The target was a DUF4404 family protein from Verrucomicrobiota bacterium, possibly a single domain of it.

Target sequence: MRLSFIRELRQTMIQETIKQIESRIENSESLPPERRNELLGLLAKLQSETRELAKTHNDQAQSIVGFTQIATHEATRSQRDARLVKLASQGLRQSVEEFEASHPKLAQIVNTISTTLSNSGI

Starting nanobody, numbered sequentially along the chain: EVQLVESGGGLVQPGGSLRLSCAASGGTIRNSLMGWFRQAPGKEREFVAAILVANGGTAYADSVKGRFTISADNSKNTAYLQMNSLKPEDTAVYYCAKGSPSGRYDWGQGTLVTVSS

Co-folded model of the target and the binder:
């Protein structure tokens, strides 16, 4: 099995998950338009940073994107629960803790996504 | 398509214990938020507990903190709710929920827990 094929598969899985998150945000009726636009901009940056991270830390890049998806789903539910949003957002922030020194842009983007999702709605 | 099957409900005396199970099929729980909710007769469904399976983070309703413990076993694709020091007000149908890729919960059929003398 070639390393280039495995790398291409990994990048495709991350890209597909980010597209699903973007679609969820675009179709959300619970998000104010300015929050929706902010999140979409942050997701474009996340896509670039996780693509680079996946070259050396594929499992962690997939985990970061997975927690982003969970947090997005909890924050955009019609019957959201603040405790579940907090739990998911904390999981997302925790997923980048080991990268705060080595990948400060990635950590900042993820923490901003987490804060924006936690502050959605009232 | 995800299916959730709850089990472990029953009749128990106050102060007793039960362990509920939620076996998932059609999807892994590994990267999911798994939750337990309950609905007493004449009341709205309420949150009980949740676990973020990948990192073990948990959240509990105040009414069950210290008495109930949520856990998950990835190898069995199953979430659990250990219920200790049960009270009559814990009587309800307990539902398992799994966050779906679509952003909705997938729900089980429910398991009845009755706490009575």
């Amino acid at each position: 099995m070639r390393l280039s094929f495995i790398r291409e598969l990994r990048q495709t899985m991350i890209q597909e998950t980010i597209k699903q998150i973007e679609s969820r945000i675009e179709n959300s009726e619970s998000l104010p338009p300015e929050r929706r636009n902010e999140l979409l901009g942050l997701l474009a940056k996340l896509q670039s940073e996780t693509r680079e991270l996946a070259k050396t830390h594929n499992d962690q890049a997939q985990s970061i994107v997975g927690f982003t998806q969970i947090a997005t789903h909890e924050a955009t539910r019609s019957q959201r629960d603040a405790r579940l949003v907090k739990l998911a957002s904390q999981g997302l922030r925790q997923s980048v803790e080991e990268f705060e020194a080595s990948h400060p842009k990635l950590a900042q983007i993820v923490n901003t996504i987490s804060t924006t999702l936690s502050n959605s709605g009232i | 398509e995800v299916q959730l099957v709850e089990s472990g409900g029953g009749l128990v005396q106050p102060g007793g214990s039960l362990r509920l199970s939620c076996a998932a099929s059609g999807g892994t729980i590994r990267n999911s938020l798994m939750g337990w909710f309950r609905q007493a007769p004449g009341k709205e469904r309420e949150f009980v507990a949740a676990i973020l399976v990948a990192n073990g983070g948990t959240a509990y309703a105040d009414s069950v903190k210290g008495r109930f413990t949520i856990s998950a076993d990835n190898s069995k694709n199953t979430a659990y709710l250990q219920m200790n020091s049960l009270k009559p007000e814990d009587t309800a149908v307990y539902y398992c929920a799994k966050g779906s890729p679509s952003g909705r919960y997938d729900w089980g059929q429910g398991t009845l827990v009755t706490v009575s003398s």

All structures and outcomes here were computed rather than measured, with each effect inferred by comparing predicted interfaces.

The first variant put serine in place of both Leu52 and Gly103 of the nanobody. Leu52, in CDR2, had packed against the target's Phe67, Ile70 and Leu87, while the backbone of Gly103, in CDR3, had hydrogen-bonded to target Arg77. The substitutions were predicted to reduce affinity sharply, and the starting design remained the reference. No reliable pose emerged. A small polar serine would probably cover that hydrophobic patch poorly, though either change could have been responsible.

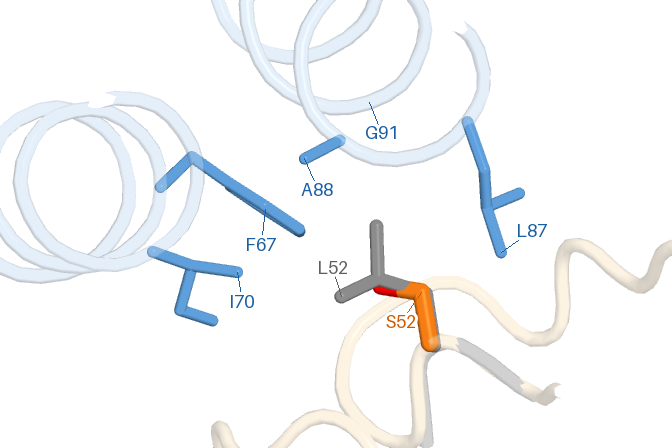
Serine in place of Leu52, overlaid on the earlier pose, with the old side chain gray, the new one orange, and target residues including Phe67, Ile70 and Leu87 blue. These views use one predicted model apiece and draw its polar contacts as dashes; the text counts only contacts that most of the models share.

Next came proline in place of Ala59, glycine in place of Ser102 and threonine in place of Tyr105. Ala59 had grazed target Arg83 and Leu87, and the Ser102 backbone had bonded to target Arg24. Tyr105 had hydrogen-bonded to the target's Glu74 and lain against its Arg77. In summary, this was a large predicted setback. The binder could not be placed confidently, perhaps because threonine is too short to do both of the tyrosine's jobs.

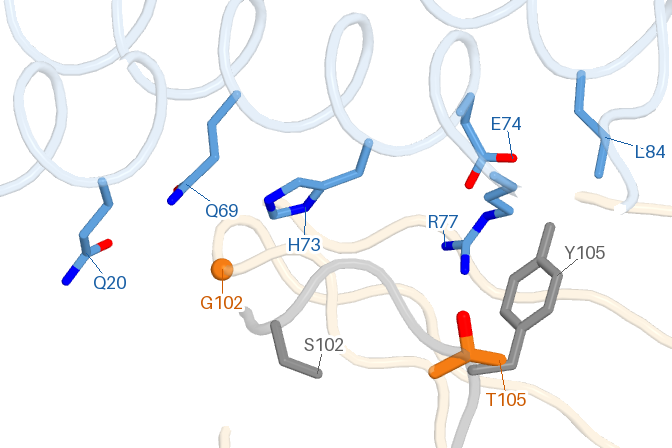
Threonine at 105 and glycine at 102, overlaid on the earlier pose near target His73, Glu74 and Arg77.

Another variant had asparagine in place of Gly57, methionine in place of Gly99 and lysine in place of Pro101. The glycines had only brushed target Leu87 and Arg77, respectively, and the Pro101 backbone had bonded to target His73. Against the target, this variant was predicted to perform far better than the reference, and all three changes were carried forward.

Asn57 now hydrogen-bonded to target Gln94, Met99 packed against target Ile70, His73 and Glu74, and the Lys101 backbone bonded to target Gln69 and His73. Elsewhere, the binder's Ala59 settled against target Leu87, its Leu33 lost contact with target Glu74 and Leu84, and its Asn55 gave up a bond to Gln94. Placing useful side chains where glycine had offered none plausibly explained the gain, although no single change could be credited.

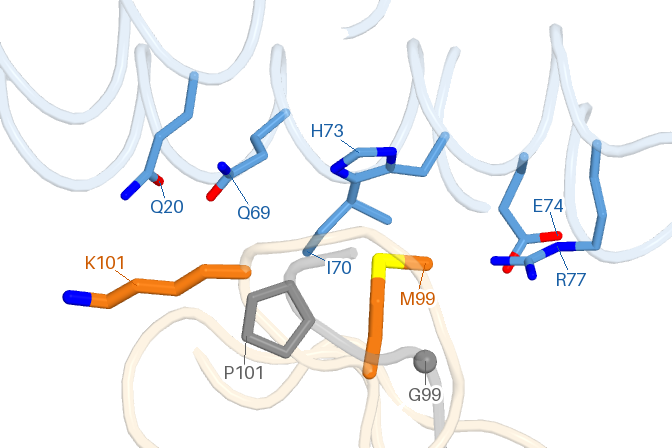
Lysine at 101 and methionine at 99, with target Gln69, Ile70, His73 and Glu74.

On this new reference, threonine went in place of Ala54, which had rested on target Phe67, and glutamate in place of Tyr105, the partner of target Glu74 and Arg77. Taken together, these changes were expected to worsen binding greatly. The model found no dependable pose. Glutamate would remove the aromatic ring and bring a negative charge toward Glu74, which might outweigh any attraction to Arg77.

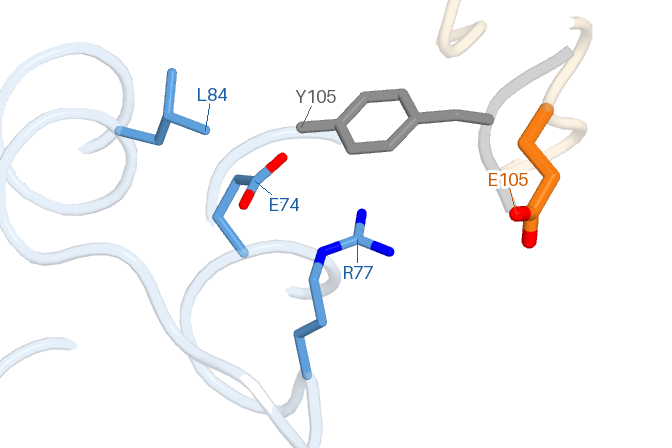
Glutamate at 105, overlaid on the earlier pose beside target Glu74, Arg77 and Leu84.

The following variant carried proline in place of Leu33, histidine in place of Gly103 and phenylalanine in place of Tyr105. Leu33, in CDR1, had packed on target Ile70, and the other two had held target Arg77, with Tyr105 also bonding to Glu74. The substitutions cut predicted affinity steeply and left the pose uncertain. Phenylalanine lacks the hydroxyl that probably served Glu74, while proline and histidine could each have disturbed a loop.

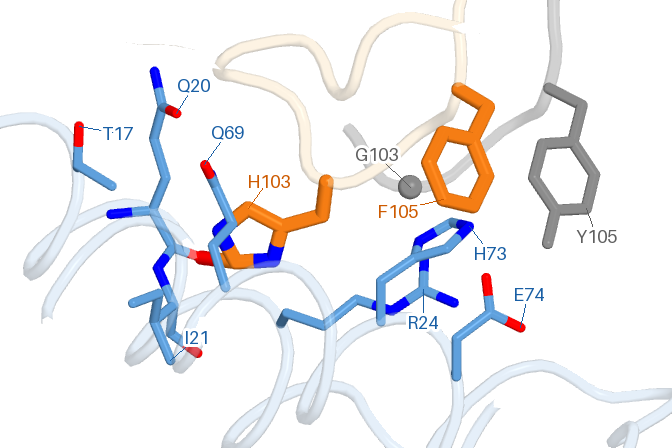
Phenylalanine at 105 and histidine at 103, with target residues including Arg24, His73 and Glu74.

Lysine in place of Asn31 was then combined with alanine in place of Leu33 and phenylalanine in place of Lys101. Asn31 had hydrogen-bonded to target Ser63, Leu33 had touched target Ile70, and the Lys101 backbone had bonded to target Gln69 and His73. The computed verdict was a major setback, with no trustworthy complex. Alanine may have left a gap beside Ile70, but the old contacts offered no clear account of the phenylalanine, since Lys101 had bonded through its backbone.

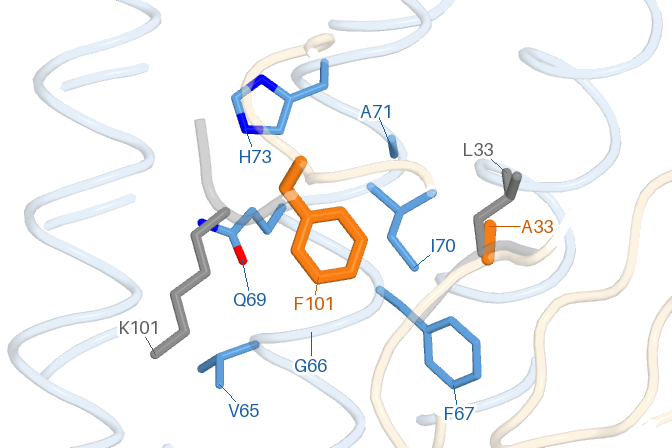
Phenylalanine at 101 and alanine at 33, overlaid on the earlier pose near target Gln69, Ile70 and His73.

The next variant had tyrosine in place of Arg30, glycine in place of Leu52 and phenylalanine in place of Tyr105. Arg30 had made no consistent contact, whereas Leu52 had covered the patch around target Phe67 and Tyr105 had engaged target Glu74 and Arg77. It fared much worse than the reference in the prediction and had no settled pose. Removing the leucine side chain and the tyrosine hydroxyl probably weakened separate anchors at once.

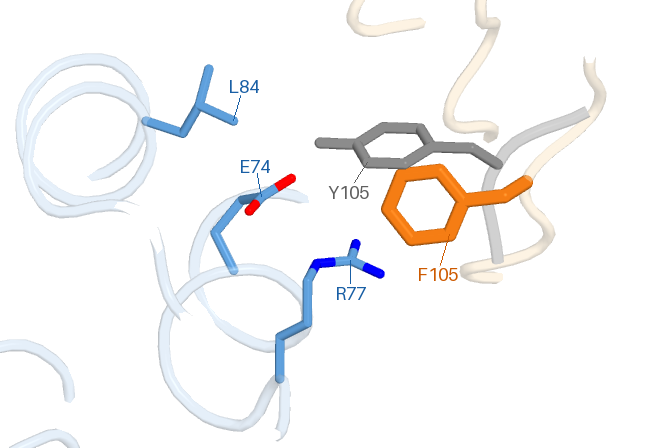
Phenylalanine at 105, overlaid on the earlier pose with target Glu74, Arg77 and Leu84.

Phenylalanine was also tried in place of both Leu33 and Tyr105, along with isoleucine in place of Met99. Leu33 and Met99 had shared target Ile70, Met99 had also reached target His73 and Glu74, and Tyr105 had held Glu74 and Arg77. Considered as a set, these changes were predicted to make binding much worse. No convincing pose was found. Isoleucine branches close to the backbone and may not follow the target helix as flexible methionine did.

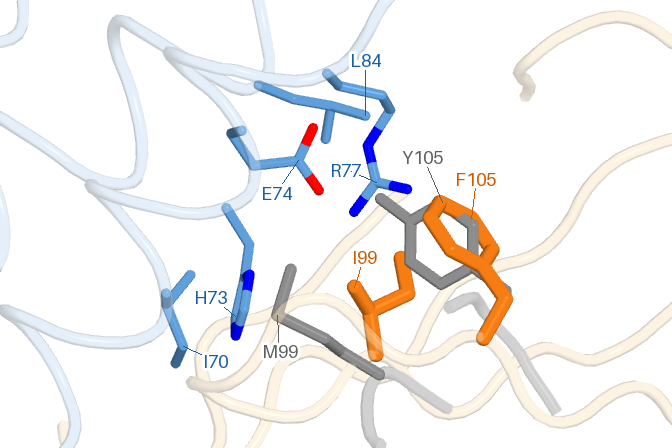
Phenylalanine at 105 and isoleucine at 99, overlaid on the earlier pose near target Ile70, His73, Glu74 and Arg77.

Then came threonine in place of Ser32, glutamate in place of Gly103 and leucine in place of Tyr105. Ser32 had skimmed target Ile70, Gly103 and Tyr105 had both met target Arg77, and Tyr105 had bonded to Glu74. These substitutions lowered modelled affinity by a wide margin, and the docking was unreliable. Leucine's side chain cannot hydrogen-bond, and any attraction between the new glutamate and Arg77 was apparently not enough to rescue the combination.

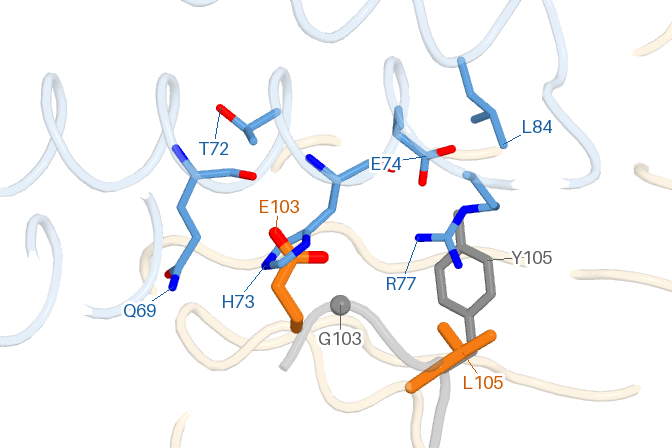
Glutamate at 103 and leucine at 105, overlaid on the earlier pose by target His73, Glu74 and Arg77.

A variant confined to CDR3 used isoleucine in place of Met99, glutamine in place of Lys101 and threonine in place of Ser102. Met99 had spanned target Ile70, His73 and Glu74, the Lys101 backbone had bonded to Gln69 and His73, and Ser102 had lightly touched Arg24 and His73. The predicted result was a severe setback, without a credible pose. Both variants containing Ile99 had now lost ground, hinting that methionine's shape mattered beyond its hydrophobicity.

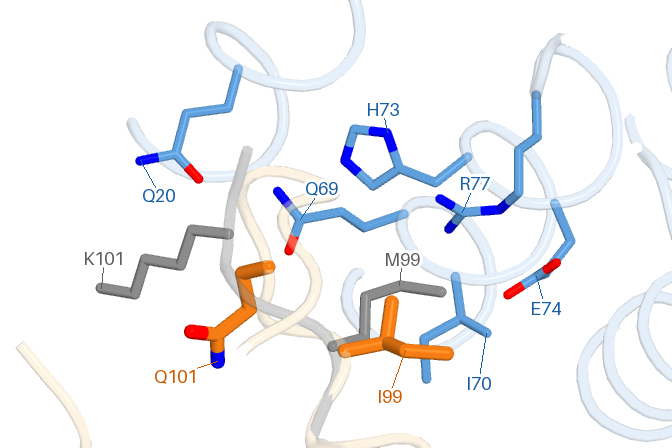
Glutamine at 101 and isoleucine at 99, overlaid on the earlier pose with target Gln69, Ile70 and His73.

Tyrosine in place of Leu52 came with arginine in place of Thr58 and asparagine in place of Tyr105. Leu52 had sat on target Phe67, Ile70 and Leu87, Thr58 had grazed Leu87, and Tyr105 had bridged target Glu74 and Arg77. Against the target, this variant was computed to fall far below the reference. Its placement was unresolved. Tyrosine may have been too bulky at 52, and asparagine too short at 105.

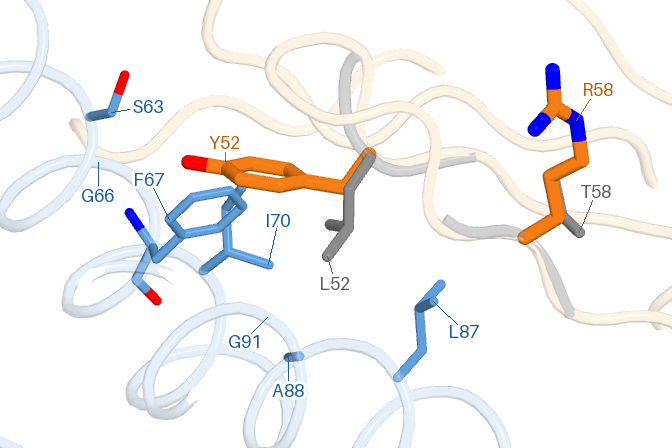
Tyrosine at 52 and arginine at 58, overlaid on the earlier pose near target Phe67, Ile70 and Leu87.

The next pair was glutamine in place of Asn31, which had hydrogen-bonded to target Ser63, and proline in place of Ala54, which had packed on target Phe67. Together they were predicted to improve binding, and both were kept in a new reference. Pro54 still packed on Phe67, Gln31 merely brushed target Ile70, and the binder's Lys101 lost its backbone bond to target Gln69. These contacts did not explain the gain. Proline may have stiffened CDR2 in a suitable shape, but it was not tested alone.

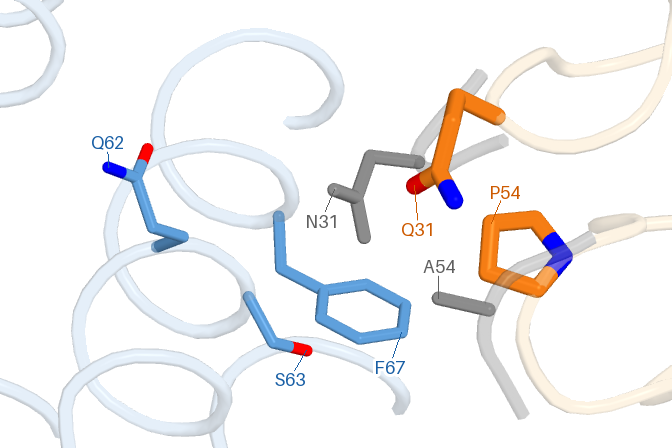
Proline at 54 and glutamine at 31, with target Gln62, Ser63 and Phe67.

From there, tryptophan was put in place of Pro54, the neighbor of target Phe67, and glutamine in place of Tyr105, which had held target Glu74 and Arg77. The substitutions were predicted to reduce affinity heavily, and no firm pose resulted. Tryptophan might have crowded a site that had accommodated alanine and proline. Glutamine can hydrogen-bond, but offers no ring for an arginine to lie against.

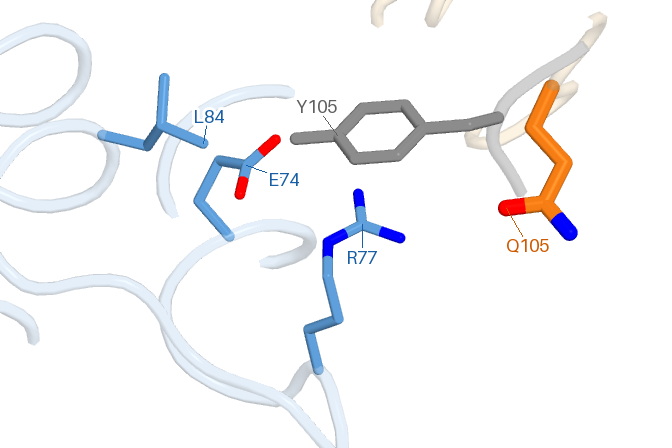
Glutamine at 105, overlaid on the earlier pose beside target Glu74, Arg77 and Leu84.

Another variant had tyrosine in place of both Leu52 and Asn57. The leucine had packed on target Phe67, Ile70 and Leu87, and the asparagine had bonded to target Gln94. In short, the prediction was a large setback, with the binder's position left in doubt. Two big rings in CDR2 may have kept the loop from seating, and the bond to Gln94 was probably sacrificed too.

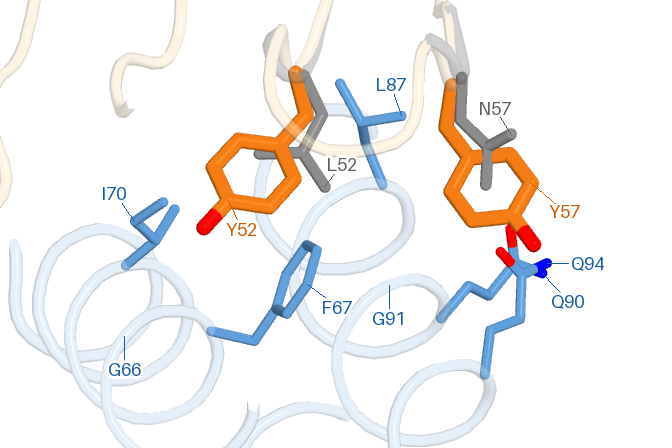
Tyrosines at 52 and 57, overlaid on the earlier pose near target Phe67, Leu87 and Gln94.

Isoleucine in place of Leu33, phenylalanine in place of Leu52 and alanine in place of Gly103 followed. In this reference Leu33 had packed on target Ile70 and Leu84, Leu52 on the adjoining Phe67 patch, and the Gly103 backbone had bonded to target Arg77. The variant performed far worse than the reference in the model and gave no reliable complex. Because all three changes were chemically conservative, the loss suggested a strict shape requirement at one or more of these sites.

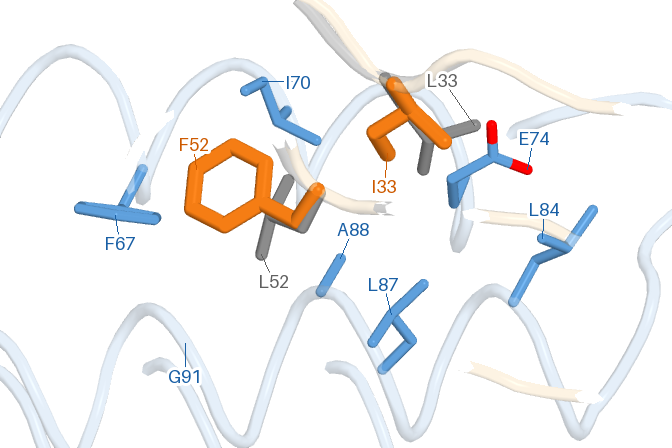
Phenylalanine at 52 and isoleucine at 33, overlaid on the earlier pose with target Phe67, Ile70, Leu84 and Leu87.

Alanine in place of Leu52 was paired with arginine in place of Tyr105. The leucine had covered target Phe67, Ile70 and Leu87, and the tyrosine had engaged target Glu74 and Arg77. Considered together, the changes were expected to weaken binding greatly.

Ala52 reached only Leu87. Arg105 formed a salt bridge with Glu74 and packed on Arg77, but this brought like charges close together. The binder's Asn55 also came off target Phe67, and its Met99 off target His73 and Glu74. The salt bridge apparently could not pay for the lost packing and probable repulsion.

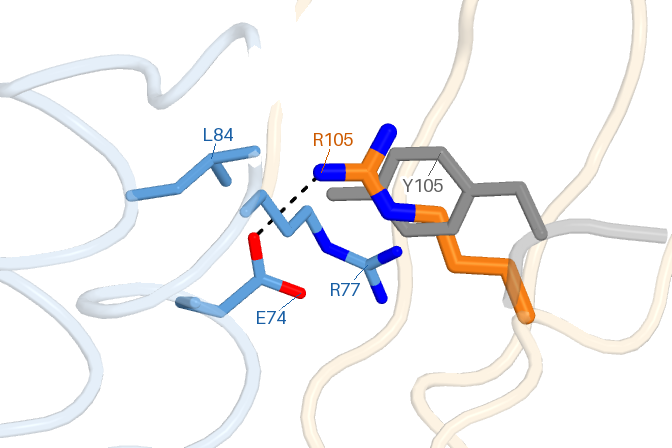
Arginine at 105, with target Glu74, Arg77 and Leu84.

A further variant carried serine in place of Leu52, aspartate in place of Asn57 and leucine in place of Gly103. These had contacted the target's Phe67 patch, Gln94 and Arg77, respectively. The substitutions brought a steep fall in predicted affinity, and no pose could be trusted. Serine again stripped hydrophobic bulk from position 52, while leucine may have hindered a CDR3 conformation that glycine allowed.

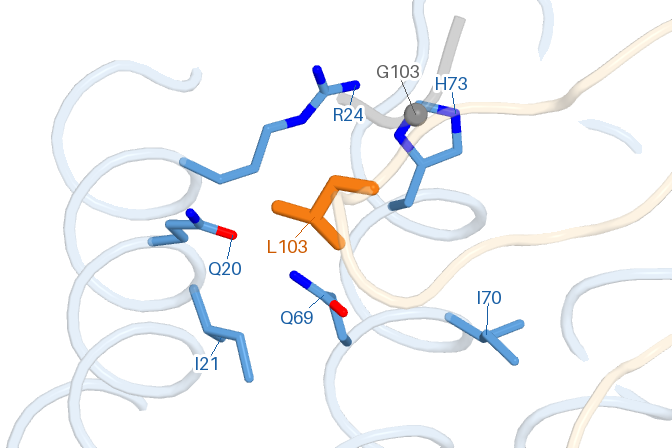
Leucine at 103, with target residues including Arg24, Gln69, Ile70 and His73.

Leucine in place of Ala59 was tried with serine in place of Gly103. Ala59 had packed on target Leu87, and the Gly103 backbone had bonded to target Arg77. The computed outcome was a substantial setback.

Leu59 packed on target Arg83 instead, and Ser103 kept the backbone bond to Arg77. On the binder, Leu33 gained contact with target Glu74, Pro54 with target Ile70, and the Ser100 backbone bonded to target His73. However, Met99 lost Glu74 and Lys101 lost its bond to His73. The added bulk may have shifted the binder's seating, though this mixed exchange did not clearly explain so large a loss.

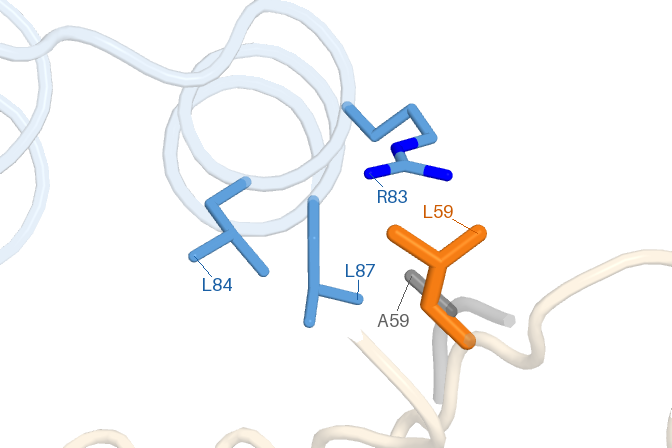
Leucine at 59, with target Arg83, Leu84 and Leu87.

The best design overall was therefore the reference carrying Gln31, Pro54, Asn57, Met99 and Lys101. It was predicted to bind far better than the start, with a confidently modelled interface.

Its sequence: EVQLVESGGGLVQPGGSLRLSCAASGGTIRQSLMGWFRQAPGKEREFVAAILVPNGNTAYADSVKGRFTISADNSKNTAYLQMNSLKPEDTAVYYCAKMSKSGRYDWGQGTLVTVSS

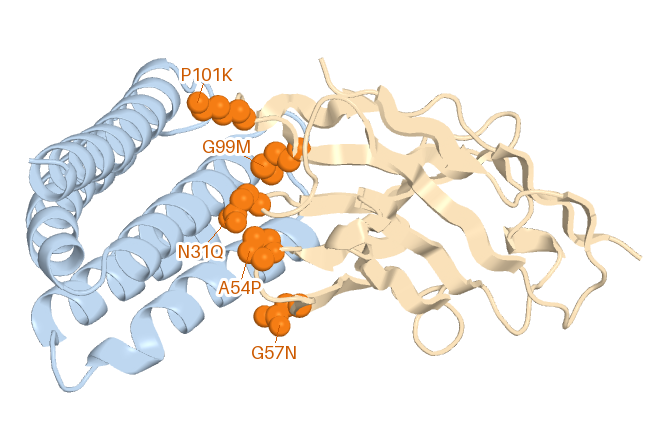
The whole final complex, with the target pale blue, the binder pale orange and the side chains that differ from the start as orange spheres.

For this target, the predictions favored close hydrophobic coverage of its helical face. That meant binder Leu52 on target Phe67, Ile70 and Leu87, Leu33 on Ile70 and Leu84, framework Phe47 on Arg83 and Leu84, and flexible Met99 along Ile70, His73 and Glu74. Compact binder residues suited the edges, with Pro54 on target Phe67 and Ala59 on Leu87.

The favored polar contacts ran from binder Asn55 and Asn57 to target Gln94, and from the backbones of binder Lys101 and Gly103 to target His73 and Arg77, respectively. Binder position 105 seemed to need both a ring and a hydroxyl, which let tyrosine pack on target Arg77 while bonding to Glu74.

The predictions argued against shrinking or enlarging the binder's Leu33 or Leu52, branching at 99, adding a side chain at 103, or replacing Tyr105, even with a salt-bridge partner. Since every variant combined changes, these were recurring patterns rather than isolated effects.